# Mutating a minibinder against a PD(D/E)XK endonuclease domain

The target was a PD(D/E)XK endonuclease domain-containing protein from Betaproteobacteria, possibly just one domain of it: MSSVLKKYKKISYQKLSASMKESYNFQKASAVLADYGFVTNLLPYDWMGADFLAQHLDGDWLKIQLKGRITIDPKYENKEIFIMFEDKKTNCWYLYPHDKLVDYCRKNHPTKAFSAKGFSRGVGTAWIVKWLEAYKIISV

The starting design was a 93-residue helical minibinder: MEEKFRRARELVKELIEEYKKLPEEQKSKHIDEVAGKALGYIESGSKQFLGFGYVLAEMLLEESENERVKEIAREVIELLKEIHEEIRRRRAQ

Structure prediction before any mutation:
């Protein structure tokens, strides 16, 4: 253990306030994206559904909404929003274009009210696990 | 592509300068913040200003009543979309 960090107890994420969880998650997401050449900056307010921008070394950019779970929300549709989240069970991160999941669900699960109300779910359902594999961030 | 990045830096800086000339009641804290981030990246010589430049232009098109500012914002969006498409085209090669 670092001699500097000996004074500071390792935190329990579940015990953090909501605002501290948001800061914690942003810092962790930023560290993941840094390996891929991005710098990250919070936006003032949730401008058009994005929490932050990720700006790549080559000049490209992504508008990202940070979530705790796989999510569809009508308010993000047609806004070029990417969803980023960590599966806390596996500590695996995912980054996917919101509208690609909307399109997939409308085509393959039309009886669910995805487009009308959205959804938010944990990563455990077989079709979700299969779909997310293409969007898993490789850090293992 | 370097020429498009040079033009984008100039155009985003022009947008920021025209915004700064507006009366205080036509400015807002969130636009000030986004403009500051864009300018900071531009002045560092980084290519990583395009995202904030684009967001700044979107905010000004949505919220400004000044026609000169809105005109420049439309030009920013058009140019930055062009650069965005070119970057992605080169990556897919």
């Amino acid at each position: 253990m670092s001699s500097v960090l000996k004074k500071y107890k390792k935190i329990s994420y579940q015990k953090l306030s909501a605002s501290m969880k948001e800061s914690y998650n942003f810092q962790k997401a930023s560290a993941v994206l840094a390996d891929y050449g991005f710098v990250t900056n919070l936006l003032p307010y949730d401008w058009m559904g994005a929490d932050f921008l990720a700006q790549h070394l080559d000049g490209d950019w992504l508008k990202i909404q940070l979530k705790g779970r796989i999510t569809i929300d009508p308010k993000y549709e047609n806004k070029e929003i990417f969803i980023m989240f960590e599966d806390k069970k596996t500590n695996c991160w995912y980054l996917y274009p919101h509208d690609k999941l909307v399109d997939y669900c409308r085509k393959n699960h039309p009886t669910k009210a995805f487009s009308a109300k959205g959804f938010s779910r944990g990563v455990g359902t077989a079709w979700i696990v299969k779909w997310l594999e293409a969007y898993k961030i490789i850090s293992v | 592509m370097e020429e498009k990045f040079r033009r984008a830096r100039e155009l985003v800086k022009e947008l920021i300068e025209e915004y700064k000339k507006l009366p205080e009641e036509q400015k807002s804290k969130h636009i000030d913040e986004v403009a500051g981030k864009a300018l900071g990246y531009i002045e560092s010589g980084s290519k990583q200003f395009l995202g904030f430049g684009y967001v700044l232009a979107e905010m000004l098109l949505e919220e400004s009543e000044n026609e000169r500012v809105k005109e420049i914002a439309r030009e920013v969006i058009e140019l930055l979309k062009e650069i965005h498409e070119e970057i992605r085209r080169r990556r897919a090669q």

The site lay across the target's strands and adjoining loops. The strands offered hydrophobic Val39, Leu53 and Trp61 alongside polar Asn41 and Gln55. One target loop presented Pro44, Tyr45, Trp47 and Met48, while Asp58 and Asp60 formed an acidic patch. The binder laid helix 3 across this surface, with helices 2 and 4 supplying most of the other contacts.

All structures and outcomes here were predicted by computation, and none was tested in the lab. Each step mutated the parent, meaning the best design so far. Below, residues are the binder's unless identified as the target's.

## Step 1: Arg91 to Asn

Arg91 to Asn was expected to leave binding about as it was. On helix 4, the arginine had formed salt bridges with target Asp58 and Asp60, whereas the shorter, neutral asparagine made a hydrogen bond to that Asp58 alone. A positive charge here therefore seemed dispensable. The parent kept Arg91.

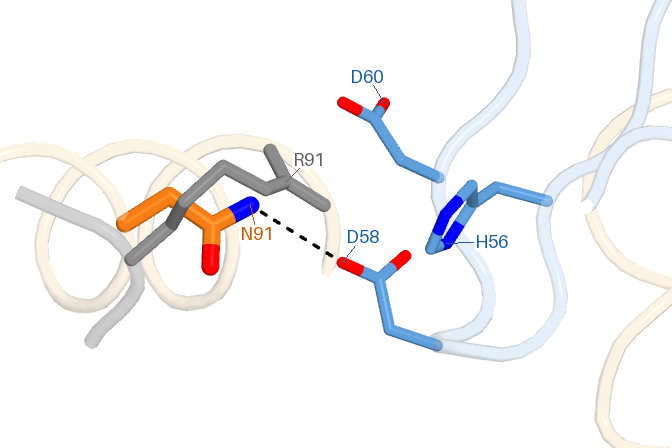
Arg91 to Asn near target Asp58 and Asp60, with the old side chain gray, the new one orange and target residues blue. The close-ups each come from a single predicted structure, whose polar contacts are dashed; some don't hold up in repeat predictions, and the text doesn't count them.

## Step 2: Val55 to Arg

For the Val55 to Arg variant, predicted binding was weaker than the parent's. This helix 3 valine had rested against target Trp47 and Leu53. Arginine kept only the tryptophan contact, and nearby Glu58 lost its hold on that ring. A long, charged side chain probably suited this hydrophobic patch poorly, and valine stayed.

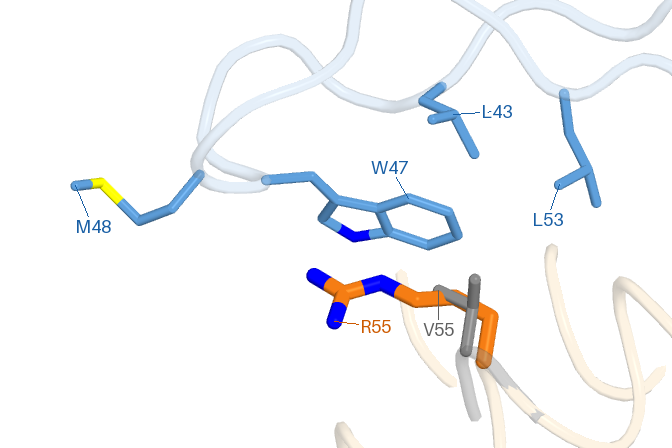
Val55 to Arg beside target Trp47 and Leu53.

## Step 3: Gly51 to Leu and Tyr54 to Lys

Next came Gly51 to Leu with Tyr54 to Lys, and the prediction was greatly reduced binding. On helix 3, glycine's backbone hydrogen bond to target Gln55 gave way to leucine contacts with target Leu53, Gln55 and Trp61. Lys54 still touched target Trp61, but Tyr41 lost its hydrogen bond to target Asn41. Bulk at position 51 may have shifted the helix, although losing the aromatic ring could also have mattered. Neither mutation was kept.

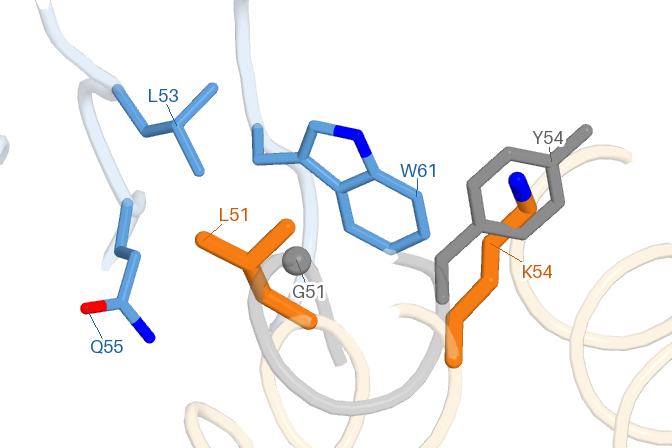
Gly51 to Leu and Tyr54 to Lys with target Leu53, Gln55 and Trp61.

## Step 4: Val34 to Met and Gln48 to Glu

Val34 to Met with Gln48 to Glu was expected to weaken binding. On helix 2, methionine reached target Leu43 as well as Pro44. On helix 3, glutamate lost contact with target His56 and Leu57, along with the side-chain hydrogen bond to the backbone of target Gln55. A carboxylate cannot donate that bond as an amide can, though either mutation might have caused the decline. The parent was unchanged.

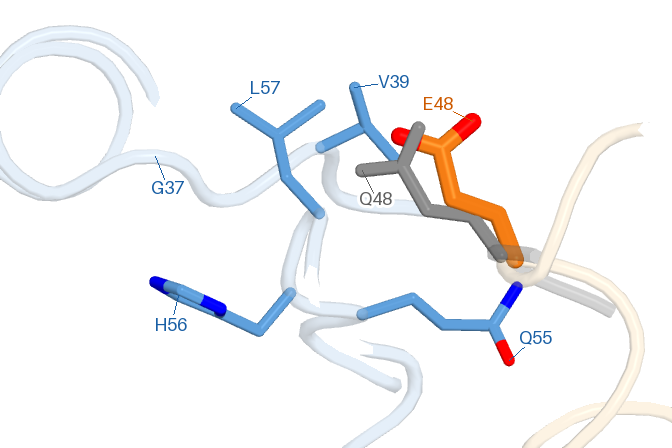
Gln48 to Glu near target Val39, Gln55, His56 and Leu57.

## Step 5: Gly51 to His

With Gly51 to His, modelled binding was far weaker than the parent's. No reliable bound arrangement emerged, so there were no new contacts to interpret. Glycine had let the helix backbone hydrogen-bond to target Gln55, and the likeliest reading, consistent with step 3, was that this close approach left little room for a side chain. Glycine stayed.

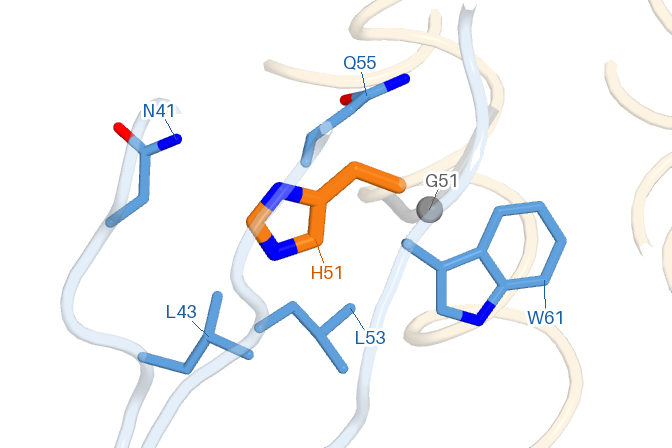
Gly51 to His with target Leu53, Gln55 and Trp61.

## Step 6: Lys37 to Arg and Glu58 to Leu

For Lys37 to Arg with Glu58 to Leu, the predicted call was reduced binding. Lysine on helix 2 had hydrogen-bonded to target Asn41, which arginine only grazed. Leucine on helix 3 touched target Met48, giving up glutamate's hydrogen bond to target Trp47 and salt bridge with target Lys63. Either polar loss could have been responsible, and the pair was dropped.

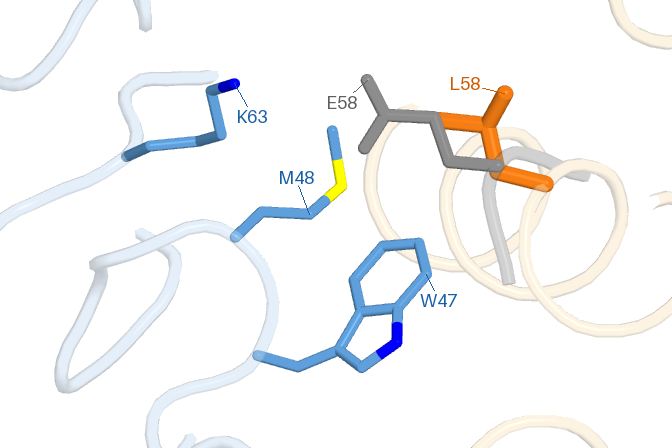
Glu58 to Leu among target Trp47, Met48 and Lys63.

## Step 7: Phe5 to Tyr and Phe52 to Tyr

Phe5 to Tyr with Phe52 to Tyr was expected to weaken binding. On helix 1, position 5 traded contact with target Gly59 for a hydrogen bond to the backbone of target Asp58. On helix 3, Tyr52 kept the contacts with target Asn41, Leu53 and Gln55, while Glu58 lost its hydrogen bond to target Trp47. Burying an extra hydroxyl may have been costly, but the contacts did not settle it. Both phenylalanines stayed.

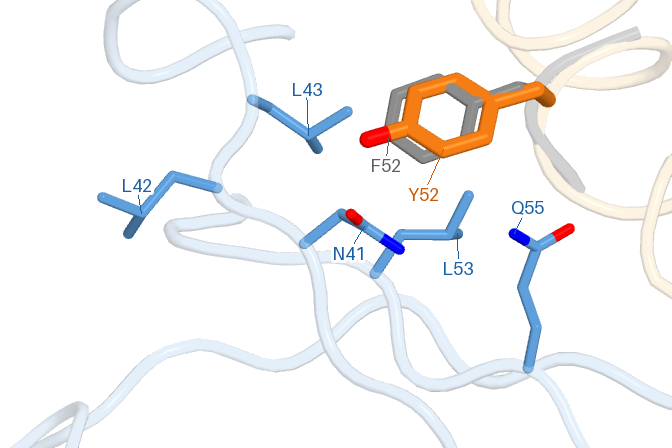
Phe52 to Tyr against target Asn41, Leu53 and Gln55.

## Step 8: Glu75 to Lys and Leu80 to Ala

The variant with Glu75 to Lys and Leu80 to Ala had stronger predicted binding than the parent. Both positions lay on helix 4, and position 75 made no lasting target contact with either side chain. Leu80 had only brushed target Trp61, whereas alanine settled against it. The smaller residue may have allowed a closer fit, or the charge reversal may have helped at a distance, given the acidic patch. This design became the parent.

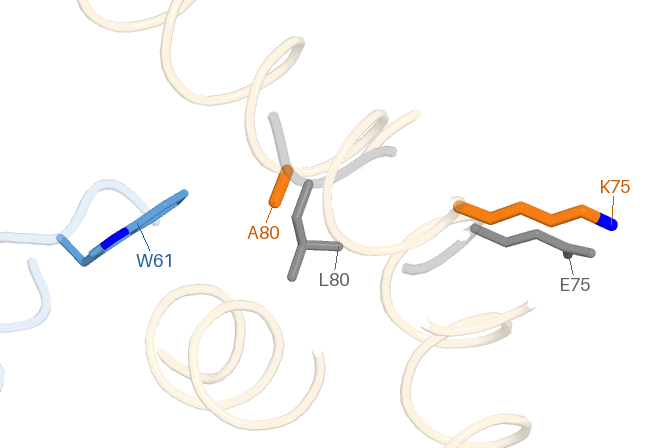
Leu80 to Ala and Glu75 to Lys, shown with target Trp61.

## Step 9: Phe49 to Val and Glu63 to Ile

Phe49 to Val came with Glu63 to Ile, and the prediction was reduced binding. These helix 3 residues had only skimmed target Gln55 and Trp47, respectively, and their replacements made no persistent contact. Despite new hydrogen bonds elsewhere, Tyr41 and Gln48 both lost contact with target Val39. The effect was perhaps indirect, since beta-branched residues tend to suit helices less well. Neither was kept.

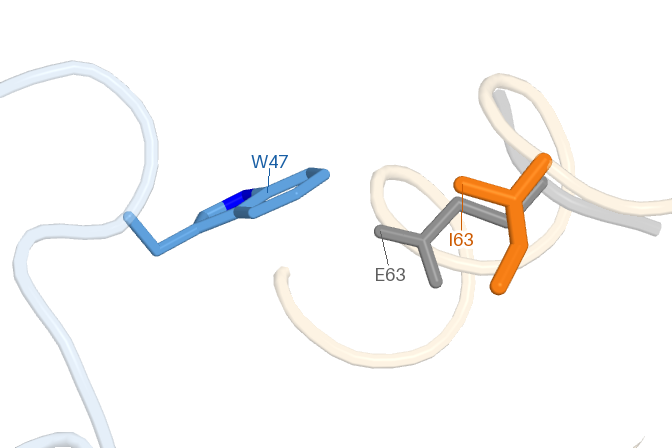
Glu63 to Ile near target Trp47.

## Step 10: Gln48 to Val and Phe52 to Met

Gln48 to Val with Phe52 to Met was expected to improve binding. Valine gave up glutamine's hydrogen bonds but still lay against target Gln55 and Leu57, and methionine retained target Asn41, Leu53 and Gln55. Val55 gained contact with target Leu43, and Arg88 bonded to the backbone of target Trp61, although Gly51 lost its bond to target Gln55. A compact residue and a flexible one may together have seated the helix better. Both were carried forward.

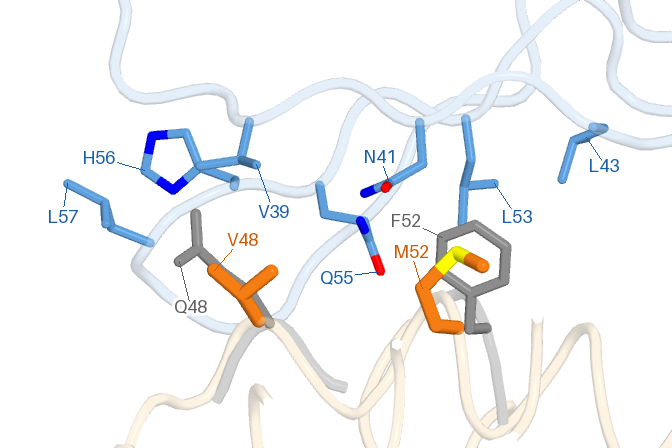
Gln48 to Val and Phe52 to Met with target Asn41, Leu53, Gln55 and Leu57.

## Step 11: Lys47 to Arg

For Lys47 to Arg, computed binding was on par with the parent's. Both side chains leaned on target Asp58 from helix 3, as seemed reasonable for two long, positive residues. New hydrogen bonds from His30 and Glu63 to target Tyr45 brought no clear benefit, and lysine stayed.

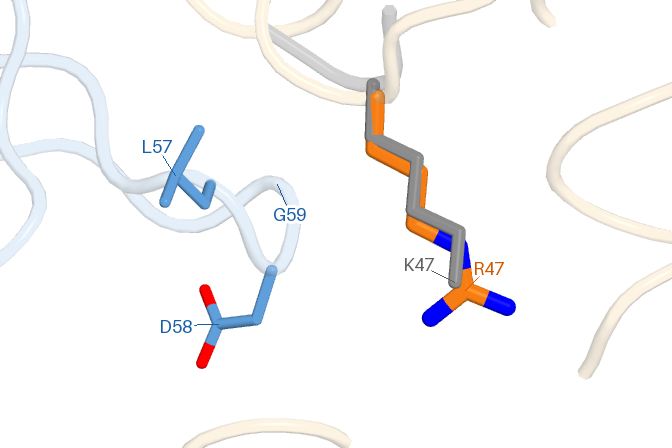
Lys47 to Arg beside target Leu57, Asp58 and Gly59.

## Step 12: Met52 to Tyr and His84 to Phe

For Met52 to Tyr with His84 to Phe, the predicted call was sharply reduced binding. Tyrosine gained a hydrogen bond to target Asn41 but lost target Leu53 and the backbone bond to target Gln55. On helix 4, phenylalanine still met target Trp61 but could not replace histidine's hydrogen bond to target Asp60. Both changes plausibly contributed, and neither was kept.

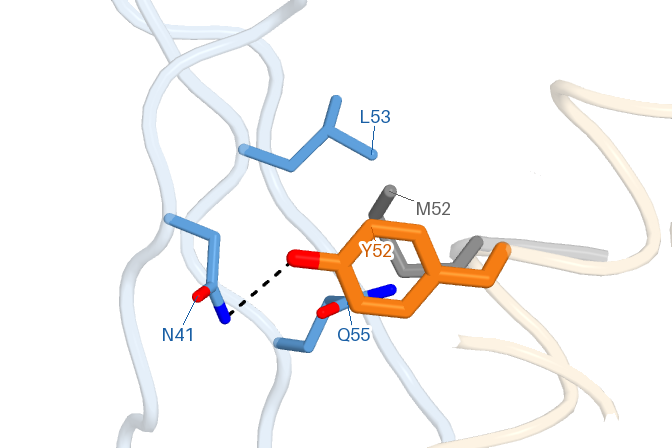
Met52 to Tyr with target Asn41, Leu53 and Gln55.

## Step 13: Glu58 to Lys

Glu58 to Lys was expected to make little difference to binding. In this parent, glutamate simply touched target Met48, while lysine touched both target Trp47 and Met48. Tolerance of a charge reversal suggested that the acid was not essential here. The parent kept Glu58.

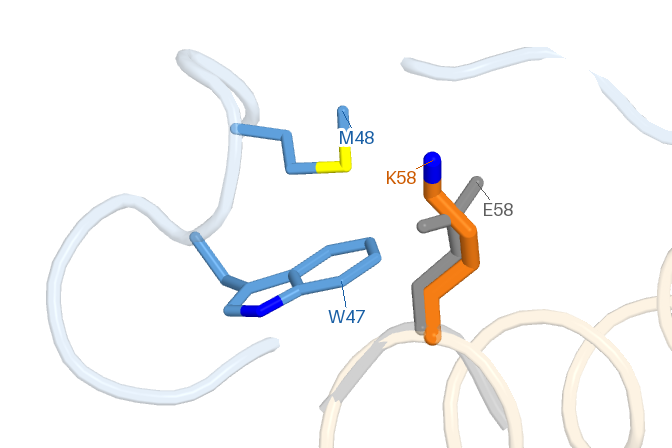
Glu58 to Lys beside target Trp47 and Met48.

## Step 14: Met59 to Phe and Ala80 to Tyr

With Met59 to Phe and Ala80 to Tyr, predicted binding fell below the parent's. Position 59 on helix 3 still met target Pro44 and Trp47, and position 80 still met target Trp61. Other contacts were reshuffled, with Lys47 losing target Asp58 and Val48 losing target Gln55. One or both rings may have nudged the binder out of position. The pair was dropped.

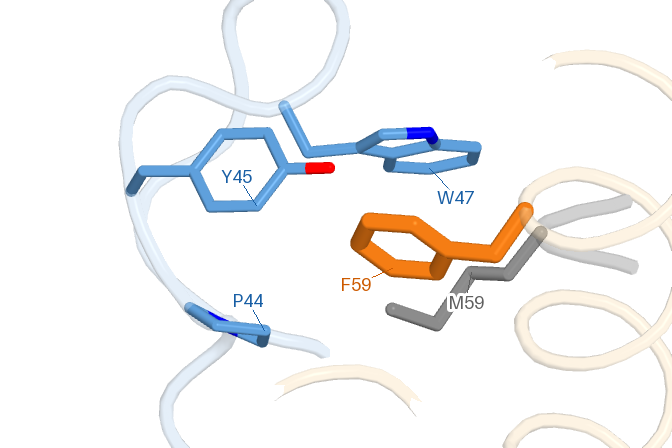
Met59 to Phe near target Pro44, Tyr45 and Trp47.

## Step 15: His84 to Gln

Next was His84 to Gln, and the prediction was enhanced binding. Glutamine preserved the hydrogen bond to target Asp60 and the contact with target Trp61, and added a hydrogen bond to that tryptophan's backbone. Its flexible amide, able to both donate and accept, probably matched these partners better, although contacts also shifted along helix 3. This variant became the parent.

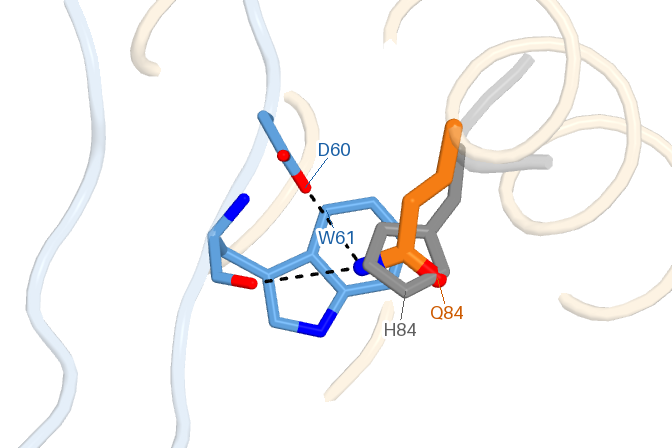
His84 to Gln with target Asp60 and Trp61.

## Step 16: Tyr54 to Phe

Tyr54 to Phe was expected to leave binding essentially unchanged. Either ring rested against target Trp61 and no other contact changed, suggesting that the hydroxyl contributed little. Tyrosine stayed.

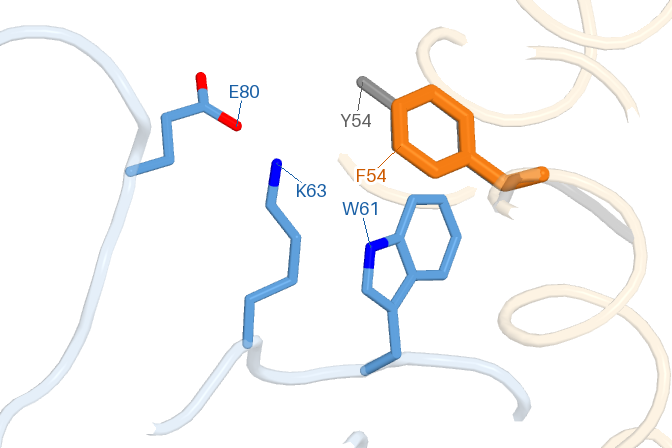
Tyr54 to Phe near target Trp61, Lys63 and Glu80.

## Step 17: Tyr41 to Ile and Ile87 to Phe

The variant with Tyr41 to Ile and Ile87 to Phe had weaker modelled binding than the parent. On helix 2, isoleucine lost tyrosine's contact with target Val39 and hydrogen bond to target Asn41. On helix 4, Phe87 still covered target Asp58, Gly59 and Asp60, but Lys81 lost a salt bridge with target Glu80. Losing tyrosine's reach and hydroxyl was a plausible cause, though it was not tested alone. Neither mutation was kept.

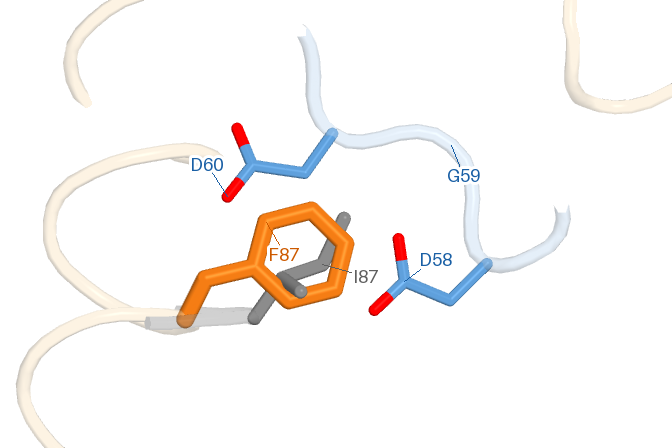
Ile87 to Phe against target Asp58, Gly59 and Asp60.

## Step 18: Lys47 to Arg and Ala57 to Gly

For Lys47 to Arg with Ala57 to Gly, the predicted call was no real change in binding. Arginine again lay against target Asp58, and position 57 on helix 3 had no stable target contact before or after. New hydrogen bonds to target Tyr45 may have offset the loss of Glu58's bonds to target Trp47 and Lys63. The parent was retained.

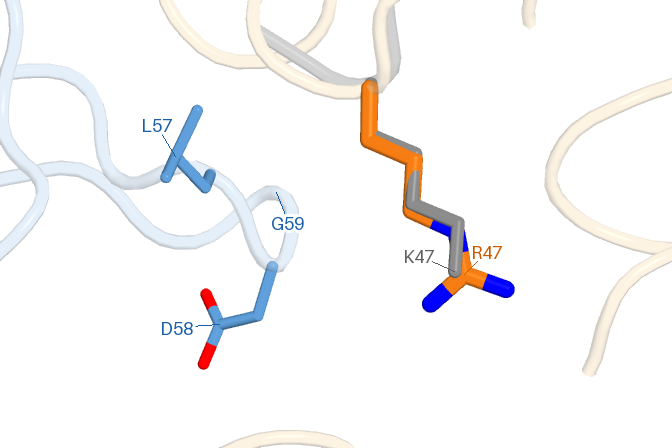
Lys47 to Arg alongside target Leu57, Asp58 and Gly59.

## The final design and what this target wants

The best design came from step 15 and carried Gln48 to Val, Phe52 to Met, Glu75 to Lys, Leu80 to Ala and His84 to Gln. Its predicted binding was far better than the starting design's, and its interface was modelled with confidence.

Final sequence: MEEKFRRARELVKELIEEYKKLPEEQKSKHIDEVAGKALGYIESGSKVFLGMGYVLAEMLLEESENERVKEIARKVIELAKEIQEEIRRRRAQ

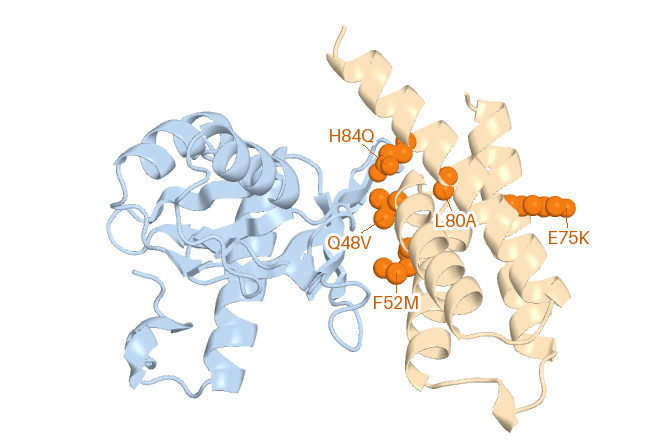
The final complex, with the target pale blue, the binder pale orange and side chains that differ from the start as orange spheres.

The predictions favored a close, largely hydrophobic fit between helix 3 and the target's strands. That meant glycine at 51, valine at 55 against target Leu53, and the pairing of Val48 with Met52. Either tyrosine or phenylalanine served at 54 against target Trp61.

On helix 4, they favored glutamine at 84, bonding to target Asp60 and the backbone of target Trp61, which was the only gain traced to a single mutation. Small Ala80 was favored together with Lys75. On helix 2, keeping Lys37 and Tyr41 near target Asn41 looked sensible, though that evidence came from paired mutations. There was more freedom at 47, 58 and 91, which tolerated arginine, lysine and asparagine, respectively.

The predictions argued most clearly against bulk at 51 and arginine at 55. Tyrosine at 52 or 80, glutamate at 48 and phenylalanine at 84 also deserved caution, since each appeared only in double mutants with weaker predicted binding.